# Reshaping an antibody Fv against a heavy metal transporter

A lone phenylalanine marked the site, sitting on a strand among acidic residues and beside a partly hydrophobic helical face. The target was a heavy metal transporter from Anaerolineaceae, or possibly one domain of it. All structures and outcomes below were computed from a structural model and remain unverified by measurement.

Target sequence: METKTYSIPNIHCMHCIKRIQEAVLAIEGVDFAEADLVSLSLTVDFEAPASDQIIRQTLEGIGYPATV

Starting Fv: VH: QVQLQESGPGLVKPSETLSLTCTVSGGSVSDYRYSWGWIRQPPGKGLEWIGSIDHRRSTKYNPSLKSRVTISVDTSKNQFSLKMNSMTAADTAVYYCARGKLGRLRSGTLYEVNQLDYWGQGTLVTVSS VL: QSALTQPPSVSGAPGQRVAISCTGSSANIGAGSLVHWYQQLPRTAPKLLIYGNFQRHSGVPDRFSGSQSGTSASLVITGLQPEDEADYFCQSWDDSLDAWVFGTGTKVTVL

Structure prediction before any mutation:
Amino acid sequence: METKTYSIPNIHCMHCIKRIQEAVLAIEGVDFAEADLVSLSLTVDFEAPASDQIIRQTLEGIGYPATV
Amino acid sequence: QVQLQESGPGLVKPSETLSLTCTVSGGSVSDYRYSWGWIRQPPGKGLEWIGSIDHRRSTKYNPSLKSRVTISVDTSKNQFSLKMNSMTAADTAVYYCARGKLGRLRSGTLYEVNQLDYWGQGTLVTVSS
Amino acid sequence: QSALTQPPSVSGAPGQRVAISCTGSSANIGAGSLVHWYQQLPRTAPKLLIYGNFQRHSGVPDRFSGSQSGTSASLVITGLQPEDEADYFCQSWDDSLDAWVFGTGTKVTVL
């Protein structure tokens, strides 16, 4: 189990939070996802087959790309 | 690999109670990452979600069936079960058990995403008068 | 009426592209509920194919793809193969019915 925090500048409302969390929680191997409107960040607990690359690709695909 | 297998009677009389059991192997019904569900398919027709249960024994039911459905889990046998009262001919279907994905939010709230990644082979239940 | 409506059938020759629509409403797909897709071969249980609108389940070829727009979702099969002949169902959560719902199903025929 690995934990990572992502910076997501496009977060601007609670609807964004819900959309990000639902999309990331759907990823196989993701256990926990919580996005935060104040810090504009997403914290994810995950294991294989999920990966940093898959999480970043998912975020990009829904219009909320994480910074490097 | 996780495997699910339905067991129970293939024939039920009208007005009686259907009782089905799903045996899980290669995984645990107590796994907090998943919910355990029942789905049915009348012959030649589509799929209907019946309900699900999680590791905390929290249940969620299709409101159209809720008054006559009970789903339970037996952790010692690694099984979960379906009881459906007052069976009629309209309940004739193949019954499947399946595993659905859960996720967690910070508050400990479980979010049911419910992609059903493992299914049993299905068991035909005929309701015959 | 069904909460998620699919065409009853679509057909294509080997190598062709077919698309399967899943038409929902503001109570399900239009409310942001994710869409999952299942393939059901004759006399078998459904198998997860696409989850979370567009993610392929492990072992699913990349000729299968999913998308969502507005109140509808779509499953596309490119490079159609004989083994793709099956029934396909979408699934989503419906806020009005307070239930997981499946689409009406689409039979894909490979000519």

Numbering is sequential along each chain and follows no antibody scheme. At the start, heavy-chain R104 in CDR-H3 paired its backbone with target D31 and A33 and lay against the phenylalanine, F32. Heavy-chain Y111 and V113 covered the target helix around L25, while the light-chain CDR-L2 reached target E28, T58 and I62. Each step was compared with the reference, meaning the best design up to that point.

## Step 1: heavy-chain Y32K and L105H

Y32K with L105H was predicted to be strongly unfavorable. In CDR-H1, Y32 had rested on target D31, while L105 in CDR-H3 had grazed target Q21, L25, F32 and A33. The variant could not be placed reliably, so there were no new contacts to read. Histidine may have been too polar for that largely hydrophobic patch. The starting design remained the reference.

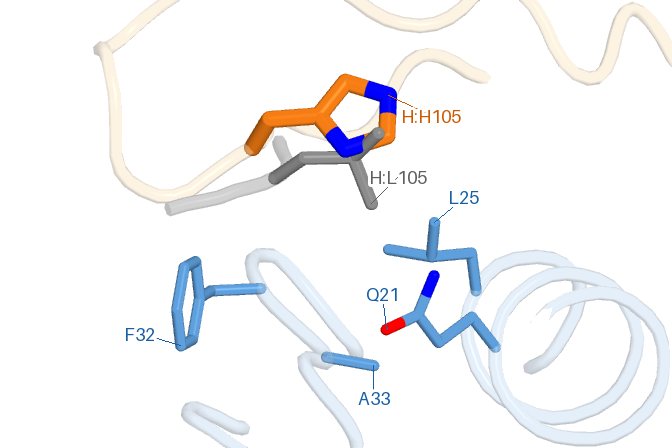
Heavy-chain L105H near target Q21, L25, F32 and A33, with the old side chain gray, the new one orange and target residues blue. Dashes in these pictures mark polar contacts in a single prediction; a bond that most other predictions lack is treated as absent in the text.

## Step 2: heavy-chain Y32D and L105H

With the reference as the baseline, Y32D with L105H sharply lowered predicted affinity. Again no dependable complex emerged, and the pair was dropped. Opposite charges beside target D31 had now fared alike, which pointed to the shared histidine, the lost tyrosine ring, or both.

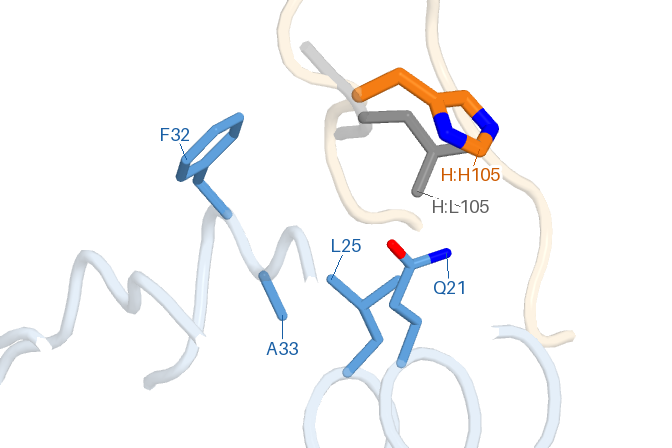
Heavy-chain L105H with target Q21, L25, F32 and A33.

## Step 3: light-chain Y51V and Q55H

The modelled interaction between the target and the Y51V, Q55H variant benefited. Framework residue Y51 had covered target A26, I27 and E28 and hydrogen-bonded to the E28 backbone, whereas valine reached only A26. In CDR-L2, histidine kept glutamine's hydrogen bond to target T58 and added packing against I27 and T58. Elsewhere, heavy-chain Y111 lost its hydrogen bond to target E22. The histidine ring may have outweighed these losses, although its effect was not isolated. Both changes entered the reference.

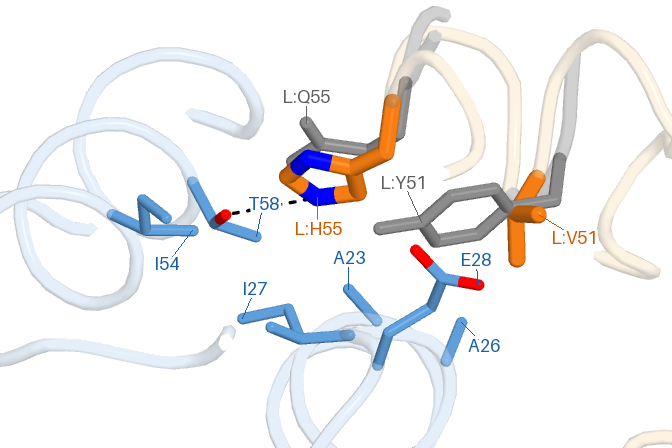
Light-chain Y51V and Q55H with target A26, I27, E28 and T58.

## Step 4: heavy-chain G103T and light-chain G32I

Carrying G103T and G32I, the computed complex appeared far less stable than the reference. Heavy-chain G103 had skimmed target L25 and D31, and light-chain G32 had skimmed target E22. No trustworthy binding geometry remained. Branched side chains could have crowded the interface or excluded backbone angles open to glycine. Both glycines stayed.

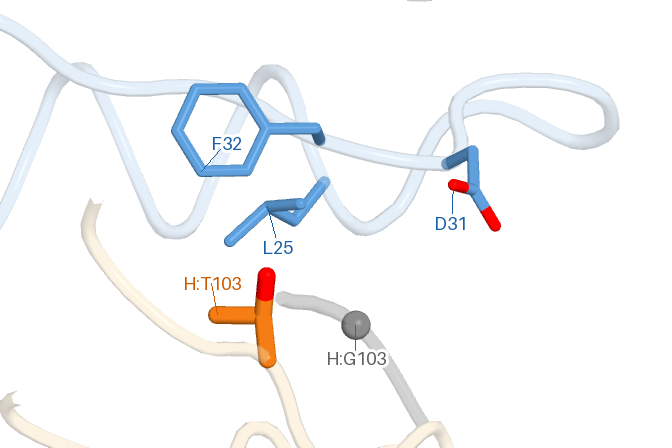
Heavy-chain G103T with target L25, D31 and F32.

## Step 5: heavy-chain Y111I and light-chain A31G

The thing to know about Y111I with A31G was that it greatly strengthened the predicted interaction. Tyrosine had spanned target E22 and L25, while isoleucine touched just L25, an aliphatic match. In CDR-L1, A31 had only brushed target K18, but glycine formed a backbone hydrogen bond with target H15.

Heavy-chain V113 gained contact with target E22, and light-chain F54 with target G61. Heavy-chain R33 and R104 lost salt bridges to target E47 and D45, respectively, and heavy-chain L105 came away from target L25. The smaller residues perhaps let the Fv settle against the helices. This variant became the reference.

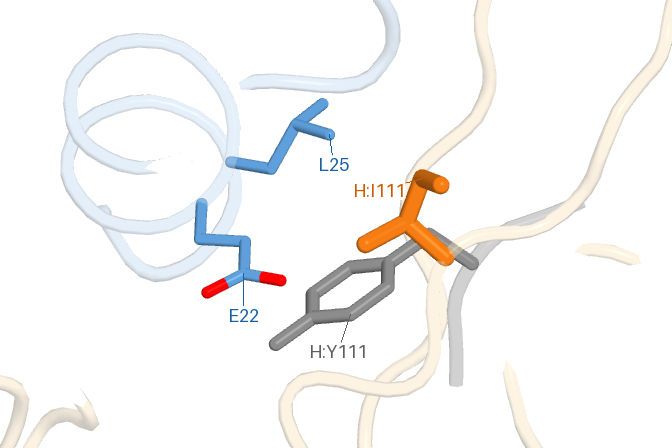
Heavy-chain Y111I with target E22 and L25.

## Step 6: heavy-chain S107P and V113R

As for S107P with V113R, the binder ended up with far worse predicted binding. V113 had nestled against target E22, L25 and A26, and S107 had lightly touched target E34. The variant's position was unresolved. Arginine was plausibly too large for the valine's place despite the nearby acid, and proline may have distorted the loop. Neither was kept.

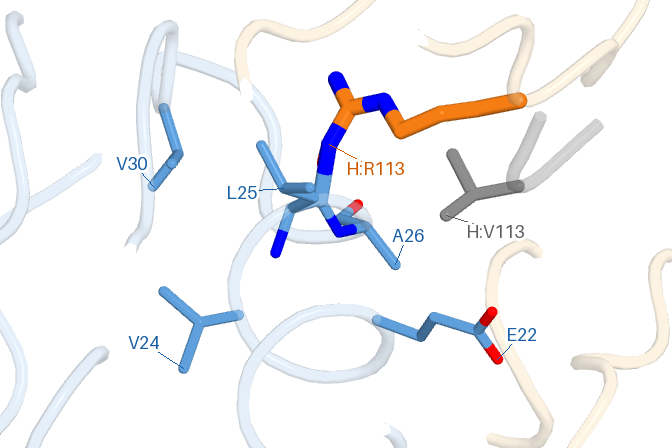
Heavy-chain V113R with target E22, L25 and A26.

## Step 7: heavy-chain L110P and light-chain V51Y

L110P with V51Y was computed to be favorable. The restored tyrosine extended valine's contact with target A26 to I27. Heavy-chain position 110 made no lasting target contact as either residue, yet nearby R106 gained packing on target E34, and heavy-chain S107 gained a backbone hydrogen bond to it. Proline may have steadied CDR-H3 along the strand, though the tyrosine could also explain the gain. Both changes were carried forward.

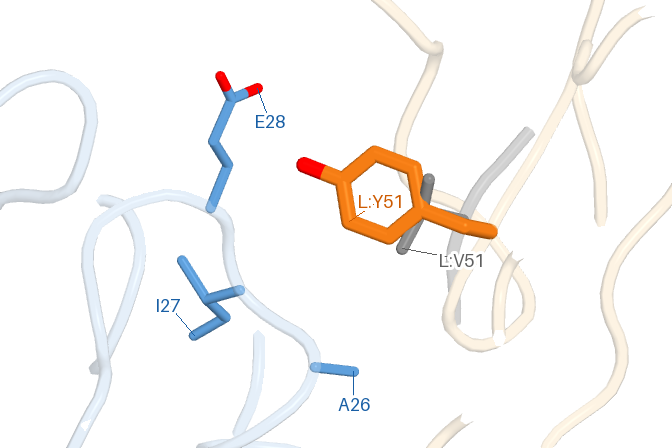
Light-chain V51Y with target A26, I27 and E28.

## Step 8: heavy-chain R106K and light-chain G31S

Relative to the reference, R106K with G31S kept predicted affinity near baseline. Lysine preserved the backbone hydrogen bond and packing with target E34 but lost arginine's contact with T43 and salt bridge to D45. Serine retained glycine's backbone bond to target H15. The salt bridge therefore seemed dispensable here. The reference was unchanged.

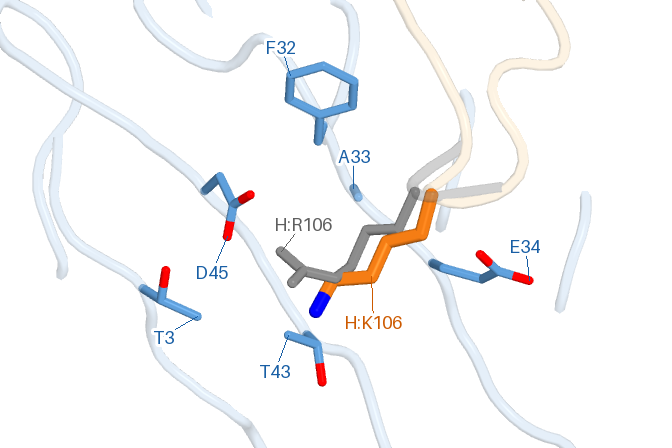
Heavy-chain R106K with target E34, T43 and D45.

## Step 9: heavy-chain S107R and light-chain G52W

The modelled interaction between the target and the S107R, G52W variant suffered badly. S107 had bonded through its backbone to target E34, and G52 in CDR-L2 had sat at the edge of target A26. With no credible placement to inspect, crowding of the helical face by tryptophan was only a guess. The pair was discarded.

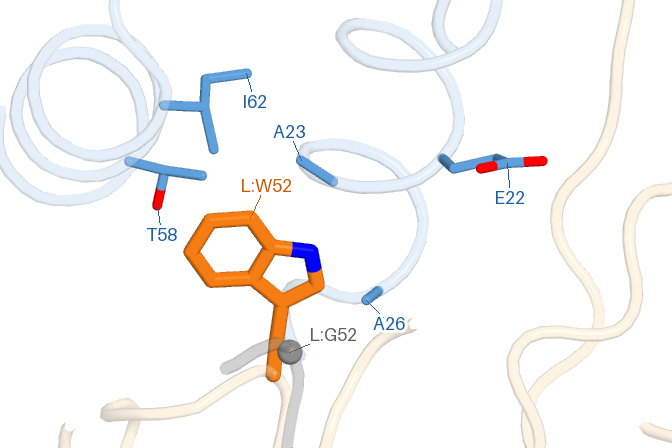
Light-chain G52W with target E22, A23, A26, T58 and I62.

## Step 10: heavy-chain R33Y and V113W

Carrying R33Y and V113W, the predicted complex appeared much less stable than the reference. R33 had leaned on target D31, and V113 on target E22, L25 and A26. The variant gave no reliable arrangement. As in step 6, a bulky replacement for V113 accompanied a steep loss, suggesting limited room there. The reference stood.

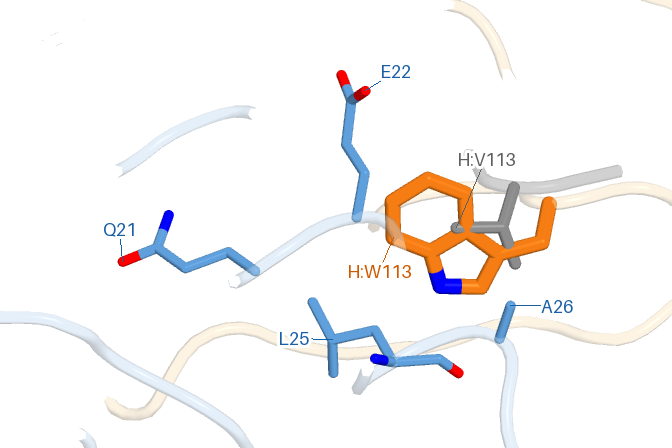
Heavy-chain V113W with target Q21, E22, L25 and A26.

## Step 11: heavy-chain G103D and L105K

The main point about G103D with L105K was that it severely weakened the computed interaction. G103 had bordered target L25 and D31, and L105 had rested against target Q21. New contacts could not be assigned with confidence. Aspartate might have been cramped or repelled by target D31, and lysine would have brought charge to a largely nonpolar patch. Neither change was retained.

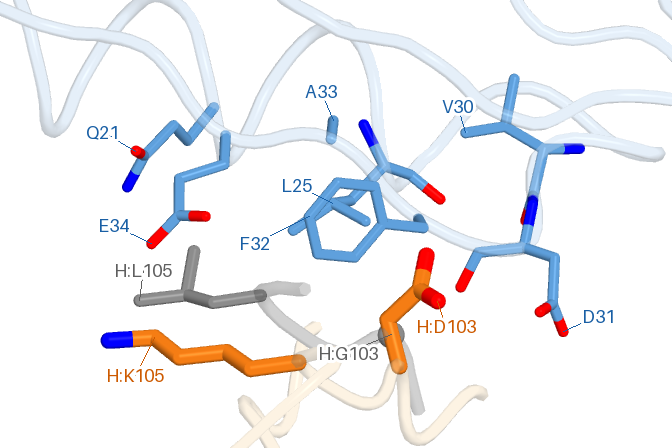
Heavy-chain G103D and L105K with target Q21, L25, D31 and F32.

## Step 12: heavy-chain I111Q and light-chain Y51L

As for I111Q with Y51L, the Fv was expected to bind far worse. Glutamine still met target L25, but leucine gave up tyrosine's packing on target A26 and I27, only grazing A26 and E28. Heavy-chain Y32 shifted from target F32 to D31, and heavy-chain R33 and L105 lost their packing. New salt bridges from heavy-chain R104 and R106 to target D31 and E34 did not compensate. Poorer hydrophobic coverage of the helix was a plausible cause. The reference was kept.

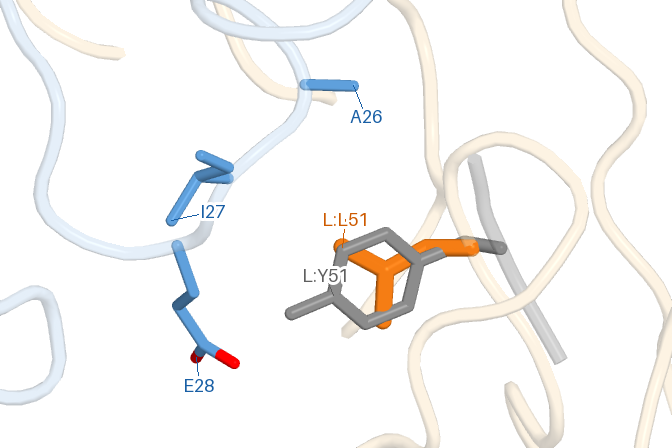
Light-chain Y51L with target A26, I27 and E28.

## Step 13: heavy-chain Y32H and light-chain N53F

Y32H with N53F had essentially no predicted effect. Histidine lost tyrosine's contact with target F32 and merely brushed D31. In CDR-L2, phenylalanine settled on target I62, which asparagine had scarcely reached. The loss and gain may have cancelled, or both may have been minor. The variant was not adopted.

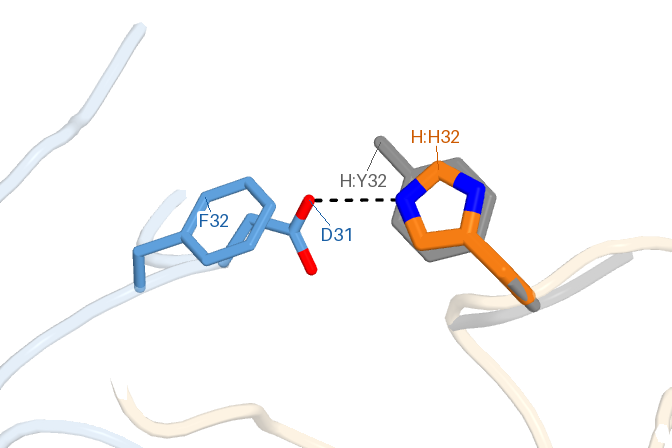
Heavy-chain Y32H with target D31 and F32.

## Step 14: light-chain Y51F and D95N

Against the reference, Y51F with D95N left computed affinity at about baseline. Phenylalanine held target A26 but not I27, and D95N in CDR-L3 removed a marginal contact with target K18. The tyrosine hydroxyl thus seemed to matter little. The reference stayed as it was.

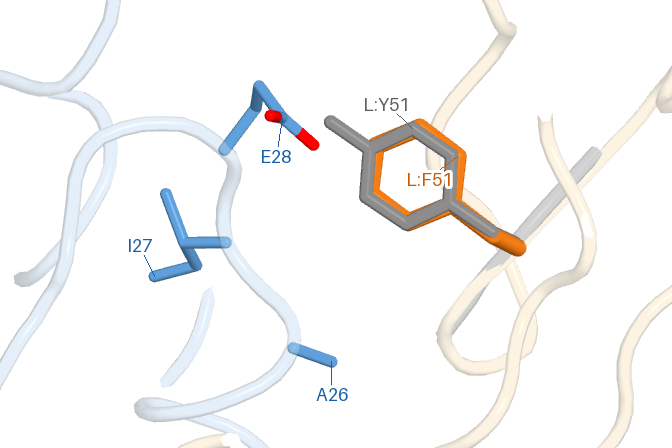
Light-chain Y51F with target A26, I27 and E28.

## Step 15: heavy-chain I111Y and light-chain H55N

The predicted interaction between the target and the I111Y, H55N variant suffered heavily. Tyrosine kept contact with target L25 and regained packing and a hydrogen bond with E22, but asparagine lost histidine's bond to target T58. Heavy-chain R104 lost its backbone pairing with target A33, and heavy-chain Y32 and R33 lost their packing on target F32 and D31. The disrupted fit apparently outweighed new salt bridges from heavy-chain R104 and R106. Both changes were set aside.

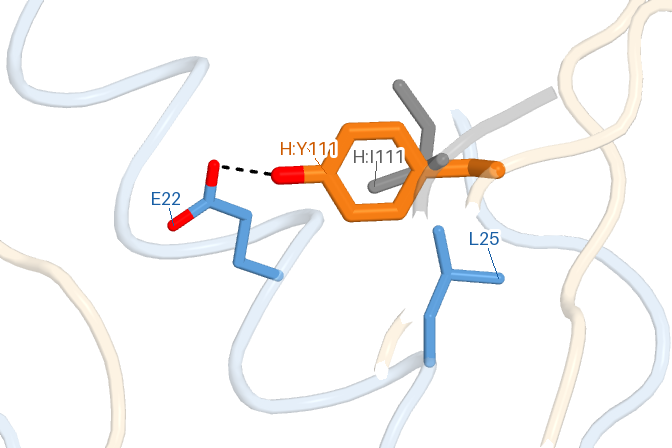
Heavy-chain I111Y with target E22 and L25.

## Step 16: heavy-chain L105M and light-chain L34G

Carrying L105M and L34G, the modelled complex appeared far less stable than the reference. Methionine touched target Q21 as leucine had, while glycine erased the packing of light-chain L34 on target E22 and A23. Heavy-chain Y32 and R104 left target F32, and heavy-chain R33 left target D31, although new polar contacts formed with D31 and E34. A gap at light-chain position 34 seemed the likelier cause, but it was not tested alone. The reference was retained.

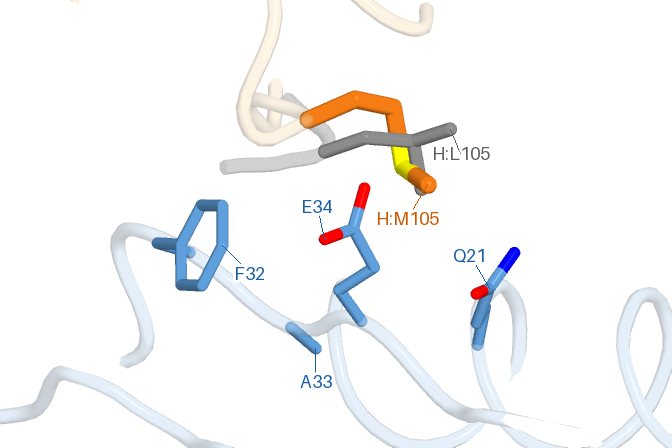
Heavy-chain L105M with target Q21, F32, A33 and E34.

## The resulting design

The best design came from step 7 and was predicted to bind far better than the start. It carried heavy-chain L110P and Y111I with light-chain A31G and Q55H, and light-chain position 51 had returned to tyrosine.

Final Fv: VH: QVQLQESGPGLVKPSETLSLTCTVSGGSVSDYRYSWGWIRQPPGKGLEWIGSIDHRRSTKYNPSLKSRVTISVDTSKNQFSLKMNSMTAADTAVYYCARGKLGRLRSGTPIEVNQLDYWGQGTLVTVSS VL: QSALTQPPSVSGAPGQRVAISCTGSSANIGGGSLVHWYQQLPRTAPKLLIYGNFHRHSGVPDRFSGSQSGTSASLVITGLQPEDEADYFCQSWDDSLDAWVFGTGTKVTVL

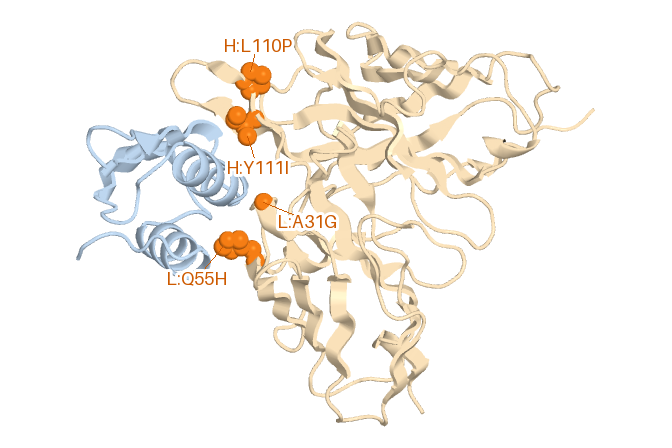
The whole final complex, with the target pale blue, the binder pale orange and side chains that differ from the start as orange spheres.

## What the target asked of a binder

Along the target strand from D31 to E34, the predictions favored backbone hydrogen bonds from heavy-chain R104, R106 and S107, with heavy-chain Y32 and R104 against target F32. Heavy-chain K101 and Q115 supplied polar side chains that bonded to the target backbone at L25, V30 and A26, and heavy-chain P110 possibly supported the loop.

Over the target helix from E22 to A26, they favored aliphatic side chains at heavy-chain 111 and 113 and light-chain 34, with an aromatic ring at light-chain 51. Light-chain H55 suited target T58, and either glycine or serine at light-chain 31 allowed the backbone bond to target H15.

Because changes came in pairs, these preferences were inferences. The predictions disfavored variants that replaced the glycines at heavy-chain 103 or light-chain 32 and 52, enlarged heavy-chain 113, put histidine or lysine at heavy-chain 105, or stripped light-chain 34. Despite the site's many acids, they favored close packing and backbone pairing over additional salt bridges.